# Editing a minibinder against a VOC domain-containing protein

The target is a VOC domain-containing protein from Verrucomicrobiae.

Target sequence: MQEFNHVGIPTTFEREGETYLEDAKLYITDFANHPYKIEWLRFEEDSPMPEILKTTAHVAYMVDDLEKAMEGKQTLLEPFEPMEGLRVAFILDDGAPVEFMQEI

Starting binder sequence: SEEDLSPEDREARRRLRAAMRRLYAKYKKRGLIADSIAFQLYALSQRFRAAPSQEEVRRIVEEFEAEQ

This is the structural model for those sequences.
Amino acid sequence: MQEFNHVGIPTTFEREGETYLEDAKLYITDFANHPYKIEWLRFEEDSPMPEILKTTAHVAYMVDDLEKAMEGKQTLLEPFEPMEGLRVAFILDDGAPVEFMQEI
Amino acid sequence: SEEDLSPEDREARRRLRAAMRRLYAKYKKRGLIADSIAFQLYALSQRFRAAPSQEEVRRIVEEFEAEQ
């Protein structure tokens, strides 16, 4: 089962509610408060994030099985387990960045 | 990226993961979303992989631990 969670869109326009991510060198907004679940991402020129994420929107889905969702796809960001109860990974599907999120 | 890692590399990865968990807790208290944490962790991991020596790896970890 895959359920839409949010869309991350690169932008050059400053917006209210941005949070600066000092290590990632980008400003991000909280998609939870957005009626269409848009996560705005404003990258600084020297951001270390992968170039494709700076130029192309990514769609994010909740999934039941992260490894199965990633099967056969090119990995963009390897699975992250930064906290109990949530795993996250990014893949490329025919060049399009897709994020998978798994609650445990 | 397997059990082939040297004991030294396994320890460094363990310390990095611990630092990332502390960073996550900090950002979760600030109301940051999962992508914010994932992007920060990715950026940190890139600095770690780019480090030319164990001394530089240690310095990176200490820097993040001090920011807690």

The structures here are modelled, and every effect on binding is predicted from them, not measured.

## 1. L23I and Y24Q

In binder helix 1, L23 grazes target D23, and Y24 rests on target P82 and M83. What do L23I and Y24Q do?

Result: Predicted affinity is about unchanged, and the parent sequence stays. I23 makes no lasting contact, while Q24 hydrogen-bonds to the backbone of target E81, perhaps offsetting the lost ring packing.

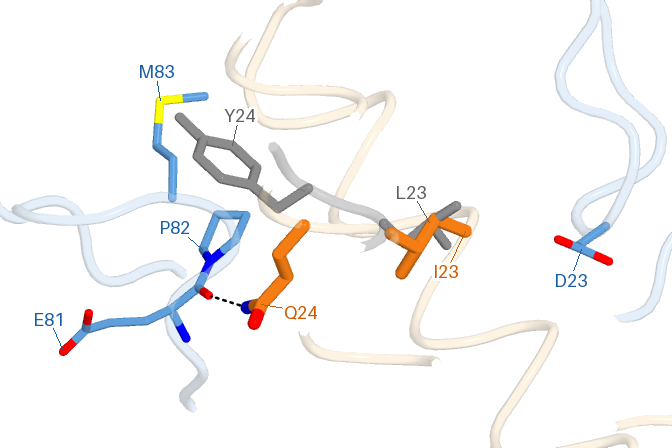
L23I and Y24Q near target D23, E81, P82 and M83, with old side chains gray, new ones orange and target residues blue. Dashes in these pictures mark polar contacts in a single prediction; the description keeps to bonds found in a majority of the models.

## 2. S36A, L41M and E67Q

In binder helix 2, S36 touches target L21, and L41 touches target F80. E67, in helix 3, lies near the like-charged target E22. How does a mutant with S36A, L41M and E67Q fare?

Result: The modelled interface improves greatly, and this becomes the parent sequence. A36 meets target L21 and I28, while M41 and Q67 hold no steady contact. A better hydrophobic match and less repulsion may both help, but no edit is isolated.

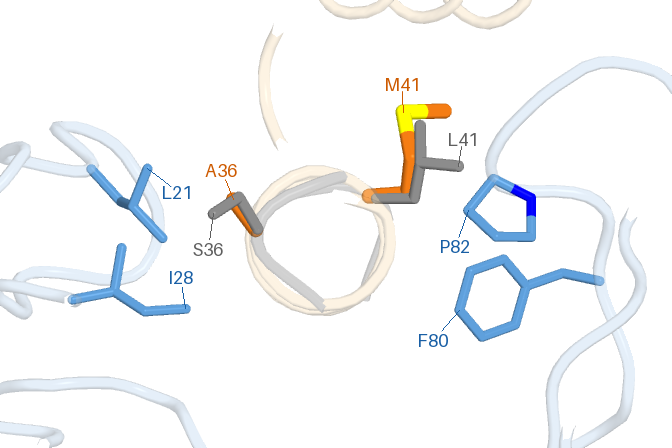
S36A and L41M near target L21, I28, F80 and P82.

## 3. S6T and A34F

Binder loop residue S6 is off the interface, and A34, in helix 2, touches target P82. What follows from S6T and A34F?

Result: Predicted affinity increases, and both edits carry forward. The binder shifts, and F34 reaches target N5, F31, M62, L86 and M101. T6 stays out of contact, so the likely cause is the ring covering this largely hydrophobic patch.

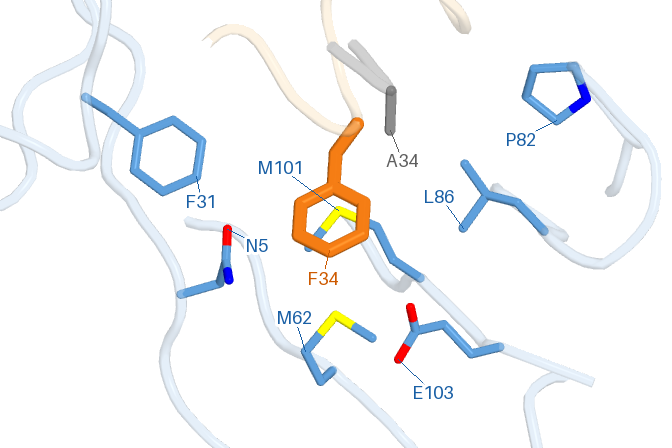
A34F among target N5, F31, M62, L86 and M101.

## 4. Q40N and L44V

In helix 2, binder Q40 touches target L21 and hydrogen-bonds to target D23 and the D23 and A24 backbone. Binder L44 also leans on D23. What happens with Q40N and L44V?

Result: The calculation strongly disfavors the mutant and cannot place it reliably. Valine, which suits helices less than leucine, may contribute, but the edits are not separated.

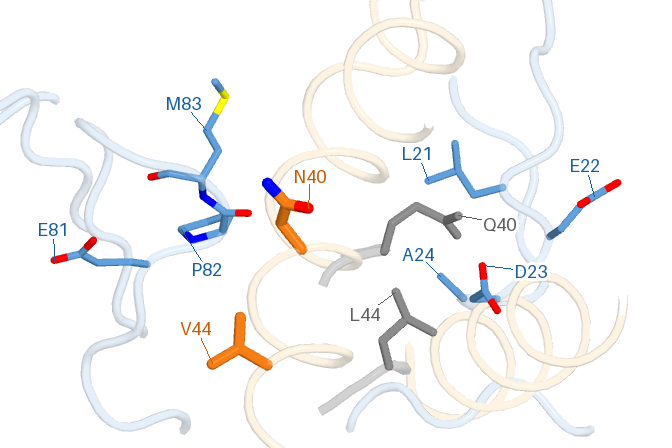
Q40N and L44V overlaid on the parent pose, near target L21, D23 and A24.

## 5. I33G and L44V

Binder loop residue I33 has no stable partner, while L44 touches target D23. How do I33G and L44V behave together?

Result: The modelled interface deteriorates sharply, leaving no dependable pose. Suspicion falls on L44V, shared with the previous mutant, though it is not tested alone.

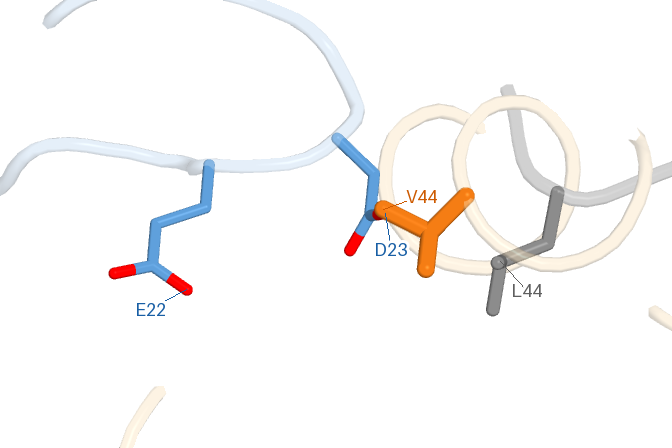
L44V overlaid on the parent pose, beside target E22 and D23.

## 6. I33V, I37L and F64P

Binder I33 lacks steady contact, I37 in helix 2 meets target P82, and F64 in helix 3 brushes target D23. What about I33V, I37L and F64P?

Result: Predicted affinity decreases steeply, and the binder's placement is uncertain. Proline lacks a backbone amide hydrogen and may disrupt helix 3.

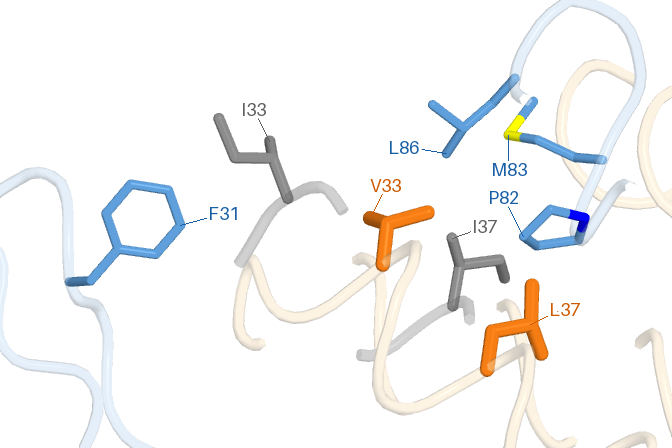
I33V and I37L overlaid on the parent pose, near target F31, P82 and M83.

## 7. F39H, Y42H and A43P

Along binder helix 2, F39 contacts target L21, L41, M49 and F90; Y42 contacts target M49, P50, L77 and F80; and A43 contacts target D23 and A24. What do F39H, Y42H and A43P bring?

Result: This mutant is heavily disfavored by the calculation, with no trustworthy pose. Histidine may be too polar for this surface, and proline may kink the helix.

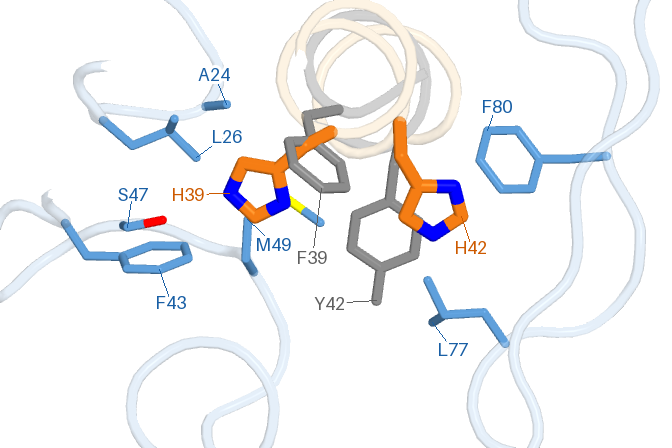
F39H and Y42H overlaid on the parent pose, near target L26, M49, L77 and F80.

## 8. R30Q and A36L

Binder R30, in helix 1, skims target T19 and D30, and A36 sits against target L21. How do R30Q and A36L fare?

Result: The modelled interface deteriorates badly, and no clear pose emerges. Leucine may overcrowd a space that accepts serine or alanine.

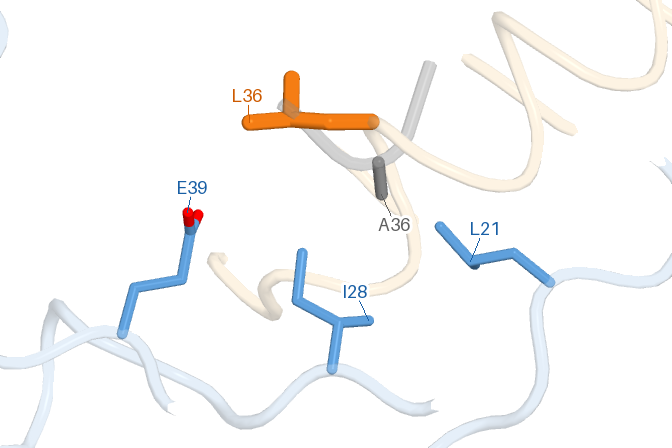
A36L overlaid on the parent pose, near target L21, I28 and E39.

## 9. F34Y and A38Y

Binder F34 covers the patch around target M62, while A38, a helical turn on, touches target F80, P82 and V88. What comes of F34Y and A38Y?

Result: Predicted affinity decreases greatly. Y34 hydrogen-bonds to target E103 and Y38 adds target L77 and F90, but binder Y27, I37 and F39 each lose packing. The added bulk may wedge its neighbors away.

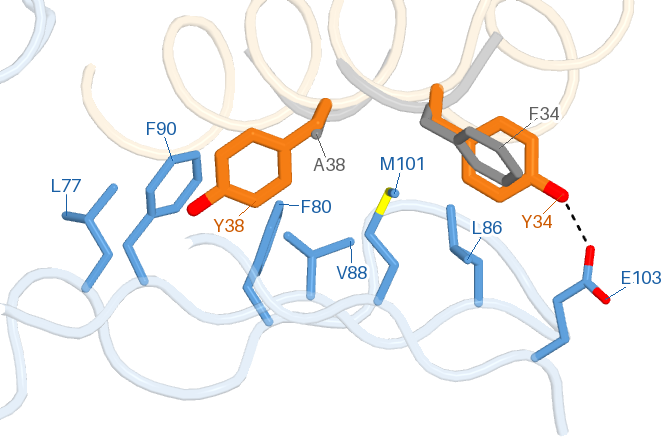
F34Y and A38Y among target L77, F80, V88, F90 and E103.

## 10. D35S, F48L and F64L

Binder D35, in helix 2, hydrogen-bonds to target H6 and H58, close to the target's acidic E39 and E99. Binder F48 has no lasting contact, and F64 grazes target D23. What is the effect of D35S, F48L and F64L?

Result: The calculation strongly disfavors them. S35 bonds to target H6 and E39 but not H58. That loss may outweigh any relief of repulsion, or removing the phenylalanines may weaken the binder's fold.

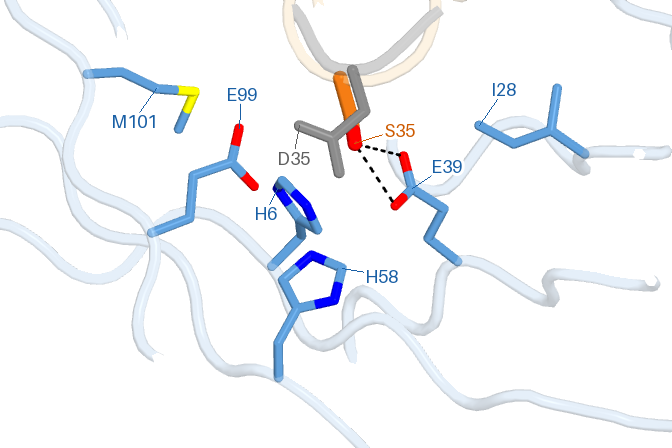
D35S near target H6, E39, H58 and E99.

## 11. G31W, Q40K and L44N

Binder loop residue G31 brushes target D30, Q40 bonds to the target's D23 loop, and L44 rests on it. What happens with G31W, Q40K and L44N?

Result: Predicted affinity decreases sharply, with no credible pose. Disturbed contacts around target D23 or a bulky tryptophan in the binder's loop could be responsible.

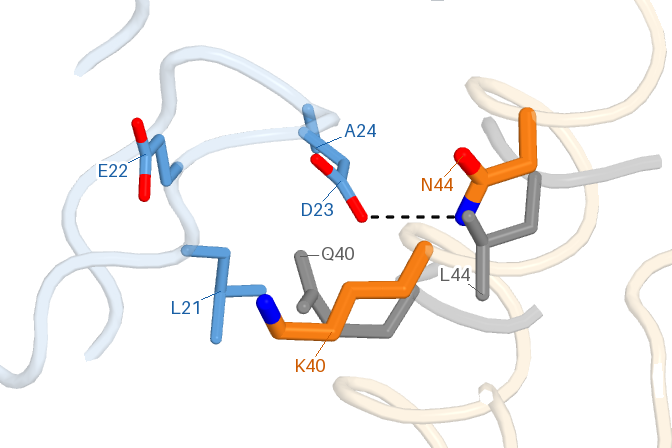
Q40K and L44N near target L21, E22, D23 and A24.

## 12. F39V and Y42L

Binder F39 and Y42 cover the hydrophobic surface around target M49, L77 and F90. How do the nonpolar edits F39V and Y42L compare?

Result: The modelled interface deteriorates severely, and the pose is unresolved. Together with the histidine mutant, this suggests a need for large, mostly nonpolar rings.

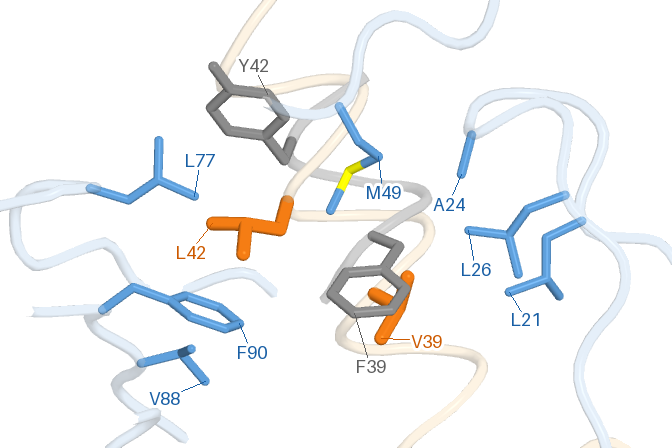
F39V and Y42L near target L21, M49, L77 and F90.

## 13. Y27I and D35E

Binder Y27, in helix 1, touches target L21, and D35 bridges target H6 and H58. What do Y27I and D35E change?

Result: There is a large decrease in predicted affinity. I27 loses contact, although E35 still bonds to both histidines. The lost packing may matter, or the longer acid may fit poorly beside target E39 and E99.

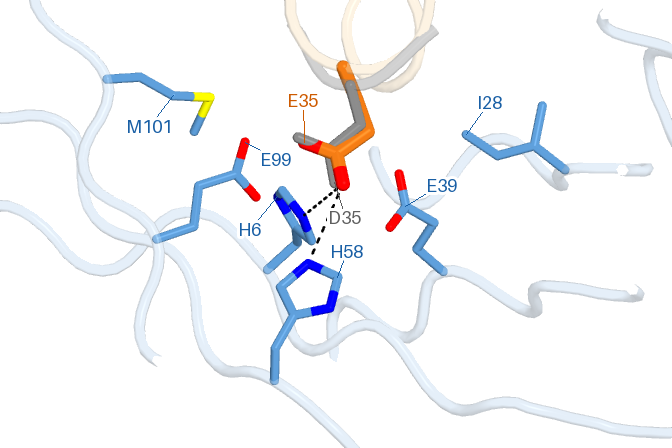
D35E near target H6, E39, H58 and E99.

## 14. L32Y, A38S and L44G

Binder loop residue L32 lies on target T19, I28 and D30; A38 on target F80, P82 and V88; and L44 on target D23. What about L32Y, A38S and L44G?

Result: The mutant is strongly disfavored by the calculation and has no settled placement. Tyrosine may crowd the loop, serine may mismatch a nonpolar patch, and glycine may loosen the helix.

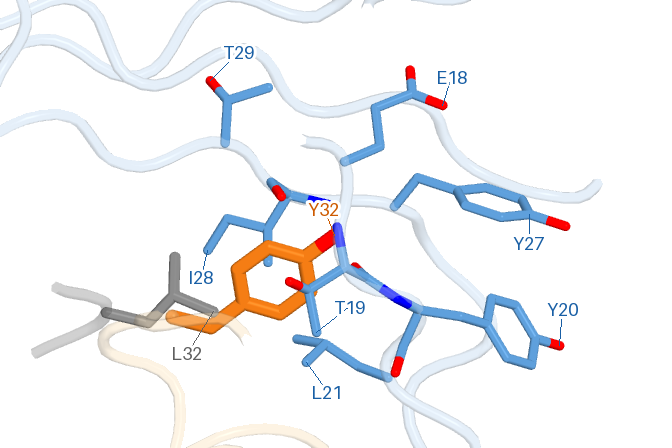
L32Y overlaid on the parent pose, near target T19, L21 and I28.

## 15. G31K and Q40I

Binder G31 lightly touches target D30, and Q40 bonds to the backbone of target D23 and A24. Where do G31K and Q40I lead?

Result: The modelled interface deteriorates greatly, without a reliable pose. Isoleucine's side chain cannot make those hydrogen bonds, a plausible cause, though the binder's loop may also need glycine.

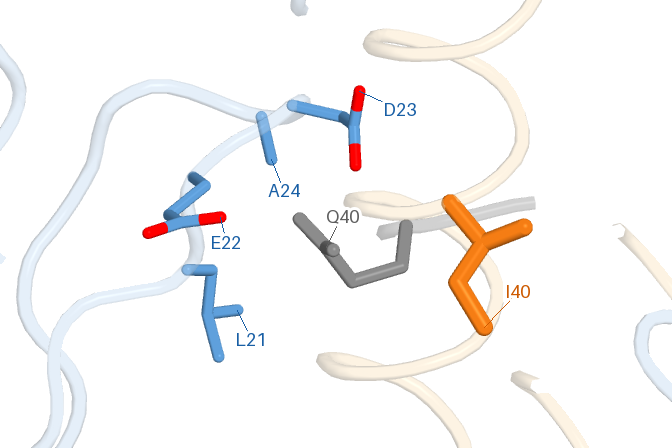
Q40I overlaid on the parent pose, near target L21, D23 and A24.

## 16. M20A, F34A and M41L

Binder M20, in helix 1, grazes target P82; F34 covers the target's M62 patch; and M41 now touches target F80 and P82. What follows from M20A, F34A and M41L?

Result: Predicted affinity decreases, so the parent sequence remains mutant 3. A20 and A34 only skim the target, and binder L41 keeps target F80 alone. This fits the inference that the F34 ring helps.

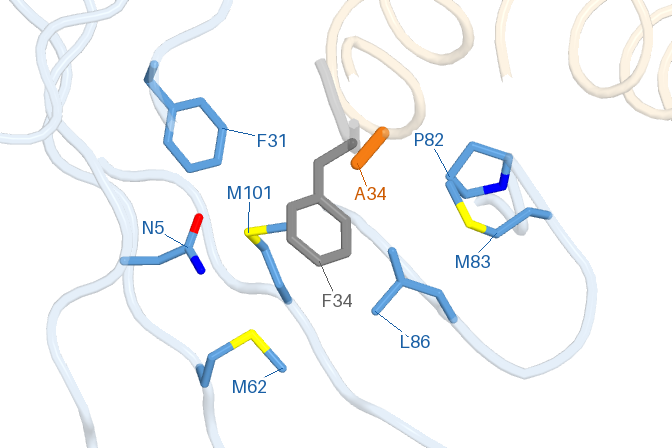
F34A among target F31, M62, L86 and M101.

## 17. I33G and S45I

Neither binder I33 in the loop nor S45 in helix 2 holds a steady contact. What do I33G and S45I do?

Result: The calculation favors this mutant, which becomes the parent sequence. I45 packs against target F80, G33 brushes target F31, and binder R17 gains a salt bridge to target E81. Extra hydrophobic cover or a freer loop may explain the gain. That I33G is tolerated here further implicates L44V in mutant 5.

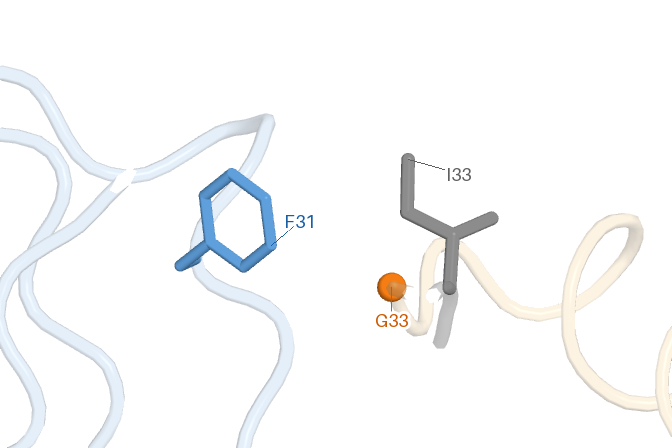
I33G beside target F31.

## 18. R22K and Q40N

Binder R22, in helix 1, is off the interface. Q40 now touches target L21 and bonds to the backbone of target E22 and D23. How do R22K and Q40N fare?

Result: Predicted affinity holds about level, and the parent sequence stays. K22 remains out of contact, while N40 bonds to the backbone of target D23 and A24. Either amide seems to serve, pointing again to L44V in mutant 4, though that had a different parent.

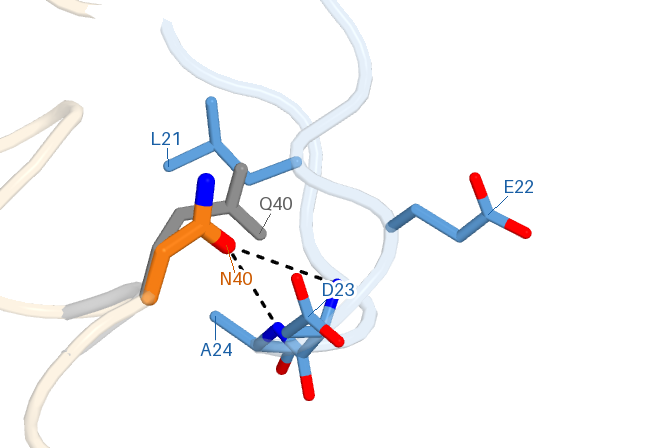
Q40N near target L21, E22, D23 and A24.

## What this target wants

The best design is mutant 17, carrying S6T, I33G, A34F, S36A, L41M, S45I and E67Q. The calculation strongly favors it over the start.

Final sequence: SEEDLTPEDREARRRLRAAMRRLYAKYKKRGLGFDAIAFQMYALIQRFRAAPSQEEVRRIVEEFEAQQ

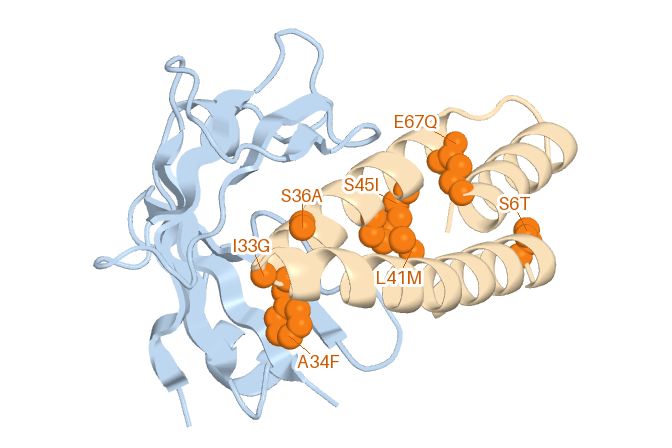
The final complex, with the target pale blue, the binder pale orange and side chains that differ from the start as orange spheres.

The predictions favor an interface carried by binder helix 2. Large rings suit F34, against target M62, L86 and M101, and F39 and Y42, around target M49. Nonpolar M41 and I45 cover target F80, while binder positions 36 and 38 appear best kept small.

For polar contacts, they favor aspartate at binder position 35, facing target H6 and H58, and an amide at 40 for the backbone around target D23. Binder L44 seems worth keeping, since every mutant replacing it is strongly disfavored.

The predictions argue against helical prolines, bulk at 36 or 38, and smaller or more polar side chains at 39 and 42. Because every mutant combines edits, these preferences remain inferences.